Side-chain replacements in a minibinder directed at a Sulfurospirillum asparaginase

The target was an asparaginase from Sulfurospirillum sp., possibly a single domain of the enzyme. Its binding site combined strands and loops bearing hydrophobic, polar and charged residues, and the binder was a helical protein of 65 residues. All structures and binding effects were computed, and none was measured.

Target sequence: MGVALIEILITGGTIAKSYDEISGELIFDEEHLKKMILQSRVNFKPKITKLFLKDSLDMDEDDRQMIYEAVNSSSSKKIIILHGTDTMVQTASKLSTITGKRIILTGAMIPYAFKNSDALFNLGSAFGAIGTNESGVFILMNGTTFKWDEVKKDKKLGEFVKKI

Starting binder, the initial baseline: SREEAIRQARKEIEELGQFPPEELLEFVRRALGREVASFADLEANGTEEEWRLVYRFLRSWRRSL

A model of the two together, with the target as the first chain:
């Protein structure tokens, strides 16, 4: 049985940004994110839904409630959430009461515009990982899948690490 | 002023300390669209306008995390 219905929810963060050559700044660019998905030649057709485009530090409780409602009401049982990294664990905690769904949050530390970006790697890892049947809320970053309650972002290291 | 722009950019560089200095310099080269040998070179020879652009870019990246 193939994975019939996967939904990707776009909320923002570094993974949703492109480099604007004119301003010299990172700017939100939904089209850029869609191009990343298309170039990966995925052999399934996820539903892609833009909820909003915000850096995770700019999110408030209403924004996280919007994510919760979108996940809870989705007809998909397998959800990938593209999210900024700084408060990703906070959103994951909000979603932890949802049952019967496999929810993976991911993002990027380095913009796709740079040669050493982790954006495409994390996106591809999430596509690979979403296909299993284990329900729950997970953060997948830089090669590791964490349960939502077993991870924190270490801002000094720029890494997601197991909670001790 | 140029001095203020440098101070602002230095604070952003510090806030991005999780990244190696050579990686940060590569990001700066991309933002300026030209070669920069080192941060010391940019301090010696960079214009106020260049430092303001570096500040804006690094700030936008830091905020996106």
């Amino acid at each position: 049985m193939g994975v019939a219905l996967i939904e990707i929810l776009i909320t923002g963060g570094t993974i949703a940004k492109s480099y604007d050559e004119i301003s010299g700044e990172l700017i939100f660019d939904e089209e850029h994110l869609k191009k990343m998905i298309l170039q990966s030649r995925v052999n399934f057709k996820p539903k892609i839904t833009k909820l909003f485009l915000k850096d995770s530090l700019d999110m408030d409780e209403d924004d996280r409630q919007m994510i919760y409602e979108a996940v809870n009401s989705s007809s998909s049982k397998k959800i990938i959430i593209l999210h900024g990294t700084d408060t990703m664990v906070q959103t994951a905690s909000k979603l932890s009461t949802i049952t019967g769904k496999r929810i993976i949050l991911t993002g990027a530390m380095i913009p796709y515009a740079f040669k050493n970006s982790d954006a495409l790697f994390n996106l591809g890892s999430a596509f690979g990982a979403i296909g299993t049947n284990e329900s729950g809320v997970f953060i997948l970053m830089n090669g590791t899948t964490f349960k939502w309650d077993e991870v924190k972002k270490d801002k000094k290291l720029g890494e997601f690490v197991k909670k001790i | 002023s140029r001095e203020e722009a440098i101070r602002q950019a230095r604070k952003e560089i510090e806030e991005l300390g999780q990244f190696p200095p050579e990686e940060l310099l590569e990001f700066v080269r991309r933002a300026l669209g030209r070669e920069v040998a080192s941060f010391a070179d940019l301090e010696a020879n960079g214009t106020e306008e260049e430092w303001r652009l570096v500040y804006r870019f690094l700030r936008s990246w830091r905020r996106s995390l």

With Q18S+S60M+S64Y, predicted affinity fell sharply. No reliable pose emerged. In the baseline, binder Gln18 had hydrogen-bonded to target Gly158, Ser60 to the backbone of target Leu26, and Ser64 to target Thr14. Bulky replacements for the serines may have crowded the interface, although no single change could be blamed.

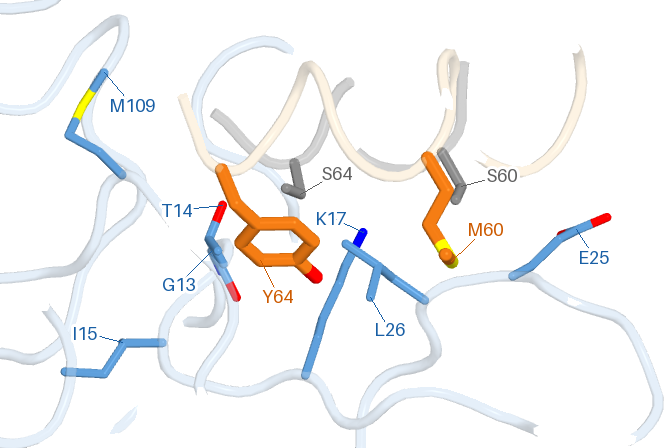
S64Y and S60M are overlaid on the earlier pose near target Thr14, Lys17 and Leu26, with old side chains gray, new ones orange and target residues blue. The close-ups each come from a single predicted structure, whose polar contacts are dashed; the text follows the consensus of the predictions, so the two can differ.

Modelling L53R suggested better binding. In the binder's fourth helix, Leu53 had only grazed target Gly24, whereas arginine hydrogen-bonded to target Tyr19 and the Glu21 backbone. A long polar side chain apparently suited this spot, even though binder Arg56 lost its salt bridge to target Glu25. This candidate became the baseline.

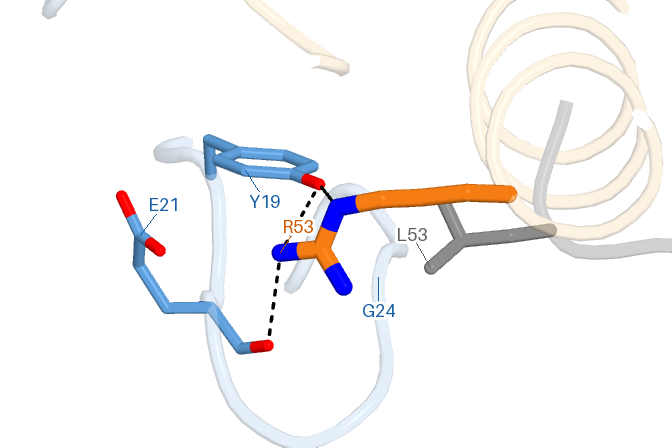
L53R is shown with target Tyr19, Glu21 and Gly24.

Carrying F27Y+F57W, the binder was predicted to attach less firmly. In its second helix, Tyr27 gained a hydrogen bond to target Asn116 but lost phenylalanine's contact with Ile110. Trp57 still lay against target Tyr19, Leu26 and Phe114 but lacked the backbone hydrogen bond to Gly24. Either enlarged ring may have fitted less well, and neither was kept.

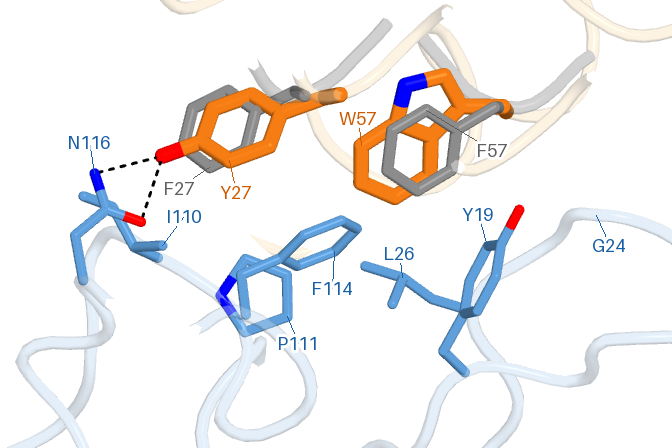
F57W and F27Y are shown with target Tyr19, Leu26, Ile110, Phe114 and Asn116.

A31E+S60L+W61I greatly weakened the modelled interaction. The complex could not be placed with confidence. Binder Ala31 had bonded through its backbone to target Tyr19, while Ser60 and Trp61 had hydrogen-bonded to the backbones of target Leu26 and Met109, respectively. The added charge and the lost donors were both plausible causes.

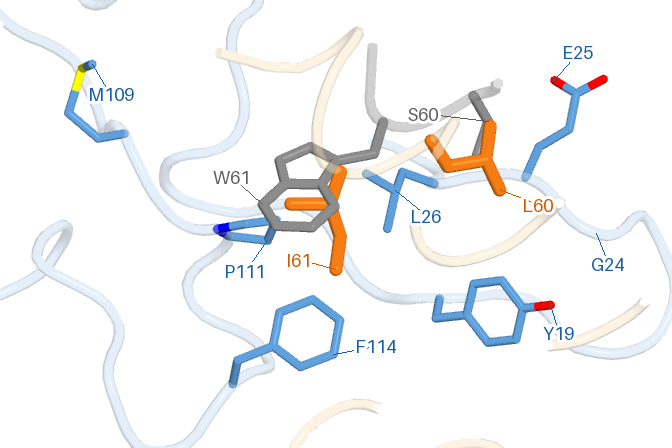
W61I and S60L are shown with target Glu25, Leu26, Met109 and Phe114.

Compared with the baseline, the binder carrying F27L+R30M showed little change in predicted affinity. Both new side chains still touched target Phe114, suggesting that this contact needed neither a ring nor a charge. Position 27 lost target Ile110, which binder Glu23 picked up. The baseline was retained.

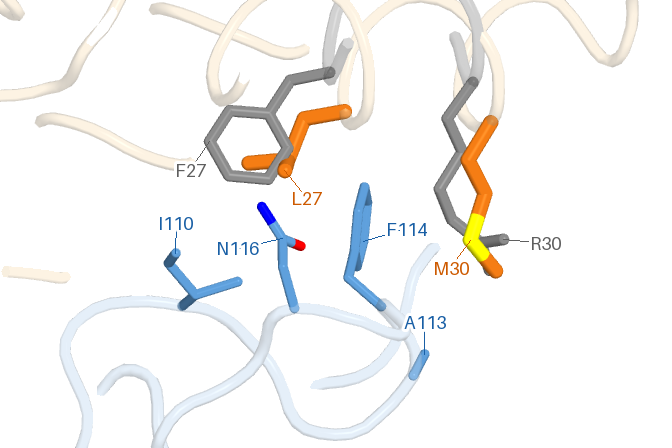
F27L and R30M are shown with target Ile110, Ala113 and Phe114.

As for F57E, the binder ended up binding worse in the prediction. Binder Phe57 had rested against target Tyr19, Leu26 and Phe114. Glutamate gave up that packing and, despite bonding to the Leu26 backbone, brought a negative charge close to target Glu25. This single replacement, which was discarded, pointed to a need for hydrophobic packing here.

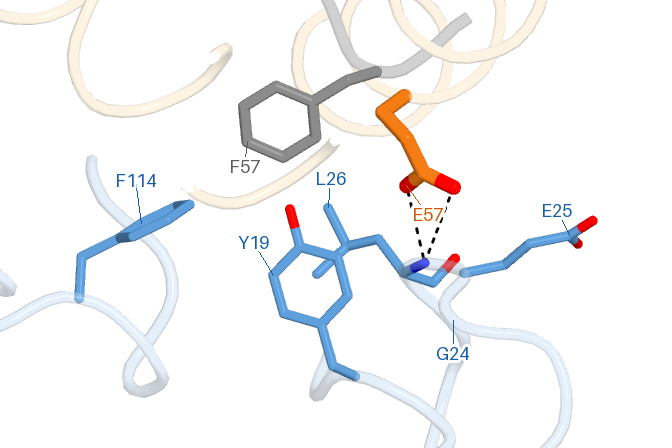
F57E is shown with target Tyr19, Glu25, Leu26 and Phe114.

When the binder carried F57Y+R59E, its computed affinity fell. Tyr57 preserved the contacts of phenylalanine, and Glu59 merely lost arginine's marginal contact with target Glu25, so the contacts explained little. The extra hydroxyl or the charge reversal near an acidic residue may have been responsible. Both were dropped.

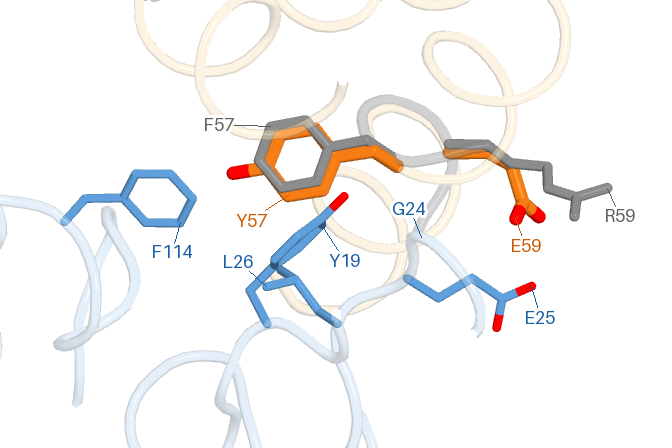
F57Y and R59E are shown with target Tyr19, Glu25, Leu26 and Phe114.

Modelling S64E suggested poorer binding. Near the binder's C-terminus, Ser64 had hydrogen-bonded to target Thr14 and touched Lys17. Glutamate instead formed a salt bridge with target Lys155 and lay against Leu57 and the like-charged Asp86. The new ion pair apparently did not repay the loss of the small residue's fit, and serine stayed.

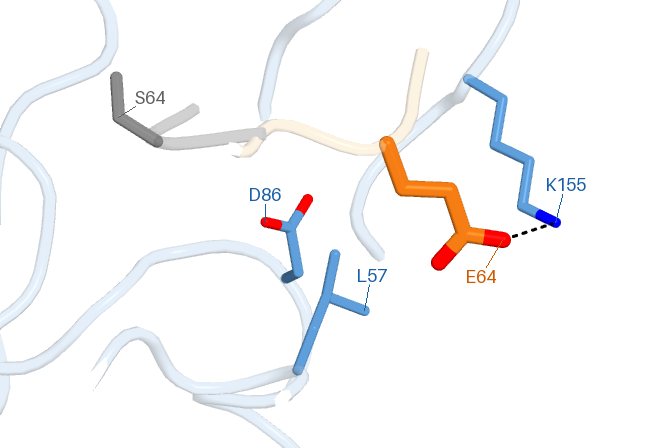
S64E is shown with target Leu57, Asp86 and Lys155, with the old binder overlaid on the new pose.

Carrying F27N+R53Y, the binder was expected to attach about as firmly as before. Tyr53 reproduced arginine's hydrogen bonds to target Tyr19 and Glu21 and added packing extending to Ser23 and Gly24. Meanwhile, binder Asn27 lost target Ile110 and binder Phe57 lost target Leu26. Gains and losses may have cancelled, and the baseline stood.

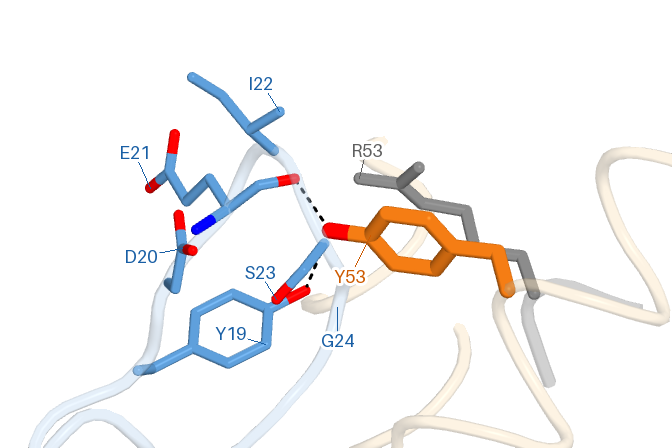
R53Y is shown with target Tyr19, Glu21, Ser23 and Gly24.

E23T+A31G left the predicted interaction essentially unchanged. Binder Thr23 hydrogen-bonded to target Asn116, which glutamate had scarcely reached. Gly31 kept alanine's hydrogen bond to target Tyr19, since that bond used only the binder's backbone. The pair was not adopted.

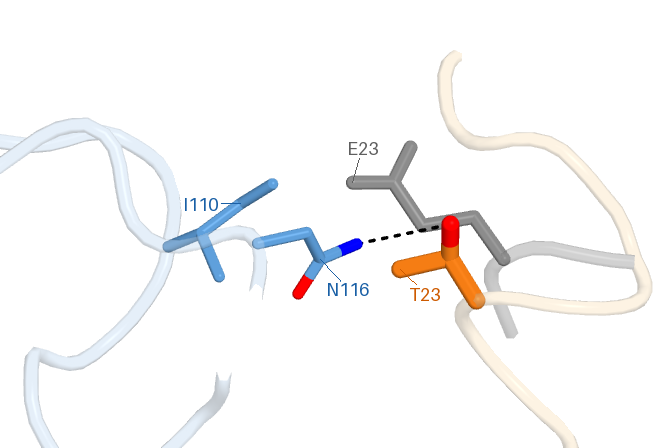
E23T is shown with target Ile110 and Asn116.

Relative to the baseline, the binder carrying S64L+L65Y showed a large loss of predicted affinity. It had no dependable pose. Binder Ser64 had engaged target Thr14, while the terminal Leu65 had touched target Met109 and bonded through its backbone to Thr85 and Asp86. Enlarging both residues may have left too little room for these bonds.

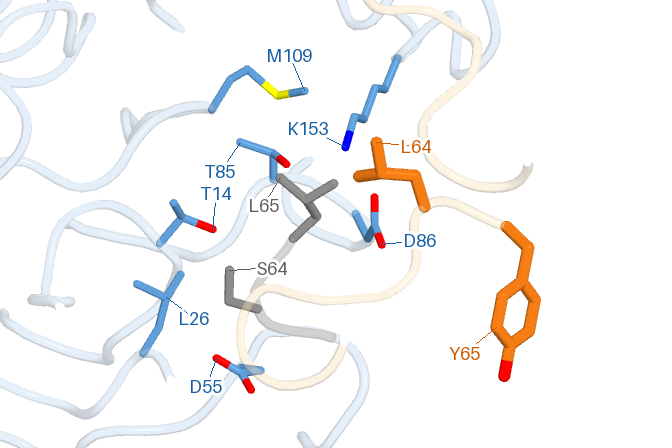
L65Y and S64L are overlaid on the earlier pose near target Thr14, Thr85, Asp86 and Met109.

With R53I+R56N+S64N, the binder ended up far worse in computed binding. Its placement was uncertain. Isoleucine could not supply the side-chain hydrogen bonds of binder Arg53, and the shorter Asn56 might not reach the target Ser23 backbone as arginine had. Ser64, the partner of target Thr14, was also replaced, so the causes could not be separated.

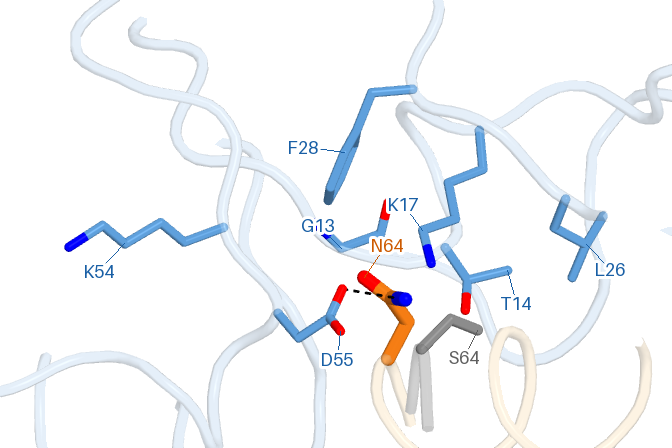
S64N is shown with target Gly13, Thr14, Lys17 and Asp55.

When the binder carried F57K+S64N+L65I, predicted affinity dropped steeply. No trustworthy complex was obtained. Lysine removed the ring facing target Tyr19, Leu26 and Phe114, while the other replacements altered the end of the chain that had bonded to target Thr14, Thr85 and Asp86. Disturbing both regions probably cost too much.

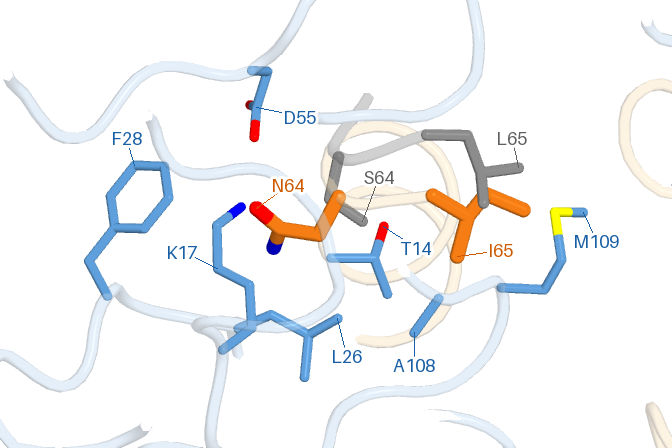
S64N and L65I are overlaid on the earlier pose near target Thr14, Lys17 and Met109.

Modelling Q18E suggested largely unchanged binding. This binder loop residue exchanged its contact with target Gly158 for a backbone hydrogen bond to Lys156, and neighbouring binder Phe19 lost target Met109. The new charge formed no salt bridge, and the candidate was set aside.

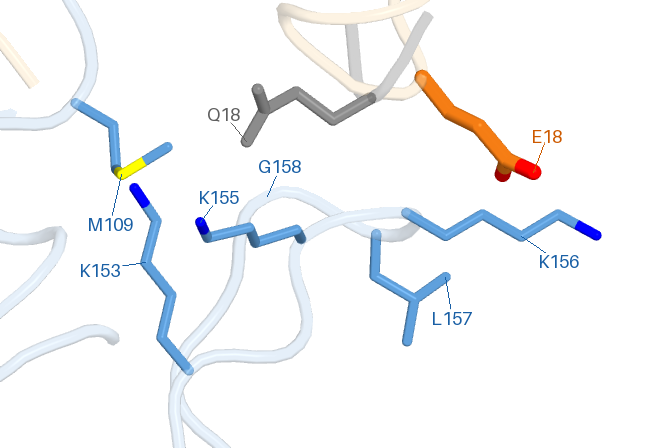
Q18E is shown with target Met109, Lys153, Lys156 and Gly158.

Carrying F27L+W61L, the binder was predicted to attach more firmly. Leu27 retained target Ile110 and Phe114. Leu61 kept target Leu26 but gave up tryptophan's contact with Ile110 and its hydrogen bond to Met109. Elsewhere, binder Gln18 reached target Met109, binder Glu23 reached Ile110, and binder Glu26 paired with target Lys115, although binder Ser64 lost a bond to Thr14. The smaller side chains may have let the surfaces settle together. F27L had earlier appeared in a neutral pair, but W61L was never tested alone. Both entered the baseline.

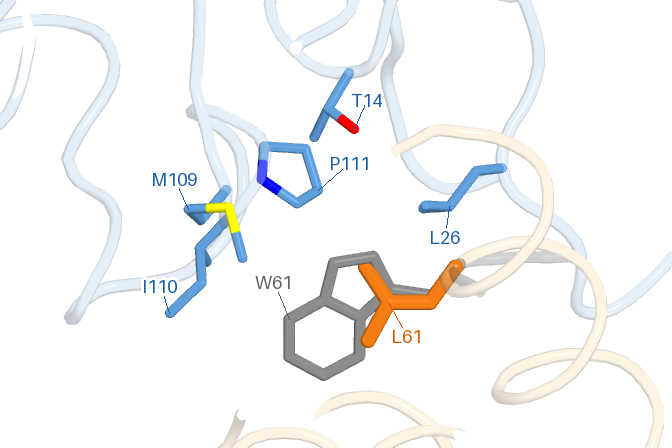
W61L is shown with target Leu26, Met109, Ile110 and Pro111.

Q18E+A31V+L65Q strengthened the predicted interaction. Binder Glu18 now formed a salt bridge with target Lys153, despite lying near Asp86. Val31 traded alanine's backbone hydrogen bond for added packing against target Phe114. Gln65 preserved the terminal backbone bonds and added a side-chain bond to the target Met109 backbone, and binder Ser64 regained its bond to Thr14. Because Q18E alone had been neutral on an earlier baseline, the gain probably involved its companions or the altered context. All three were carried forward.

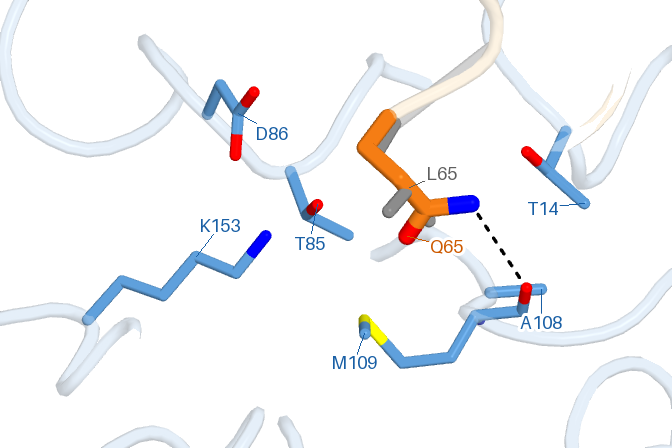
L65Q is shown with target Thr14, Thr85, Asp86 and Met109.

Compared with the baseline, the binder carrying E18R+R56W showed a large loss of computed affinity. Arg18 forfeited the salt bridge to target Lys153 and instead met Lys156 and Leu157, placing a positive charge in a lysine-rich stretch. Trp56 lost the hydrogen bond to target Ser23 and made only glancing contacts, while binder Arg59 lost its pairing with target Glu25. Either replacement could have contributed, and both were rejected.

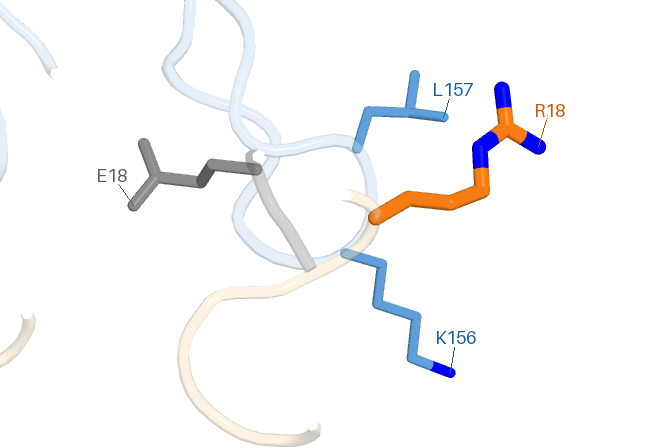
E18R is shown with target Lys156 and Leu157, with the old binder overlaid on the new pose.

The best design overall combined Q18E+F27L+A31V+L53R+W61L+L65Q. It had a confidently modelled interface and was predicted to bind far better than the starting binder.

Final sequence: SREEAIRQARKEIEELGEFPPEELLELVRRVLGREVASFADLEANGTEEEWRRVYRFLRSLRRSQ

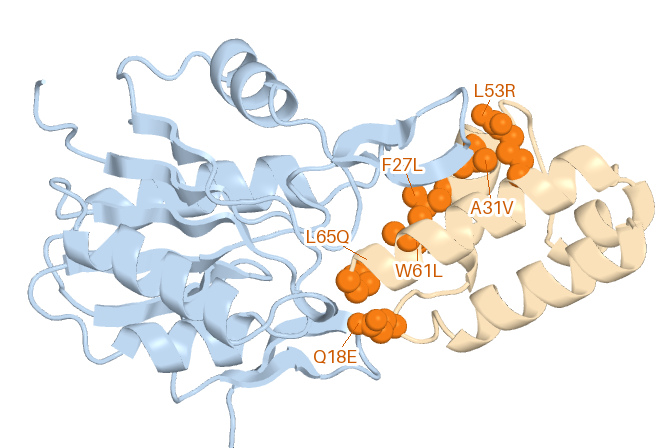
The final complex is shown with the target pale blue, the binder pale orange and the side chains that differ from the start as orange spheres.

Taken together, the predictions favored hydrophobic cover for target Tyr19, Leu26 and Phe114, centred on binder Phe57 and supported by the moderately sized Leu27, Val31 and Leu61. Binder position 53 suited a long hydrogen-bonding side chain directed at target Tyr19 and Glu21, with arginine preferred and tyrosine a possible alternative. At the C-terminus, they favored a small Ser64 beside target Thr14 and a residue 65, here glutamine, that preserved the backbone bonds to target Thr85 and Asp86. Glu18 near target Lys153, and Arg56 and Arg59 near target Ser23 and Glu25, complemented the site, although their individual benefits were not established. The predictions argued against acidic residues at binder positions 57 and 64 and, less directly because the changes came in groups, against bulk at 60 and 64, larger rings at 57 and a positive charge at 18.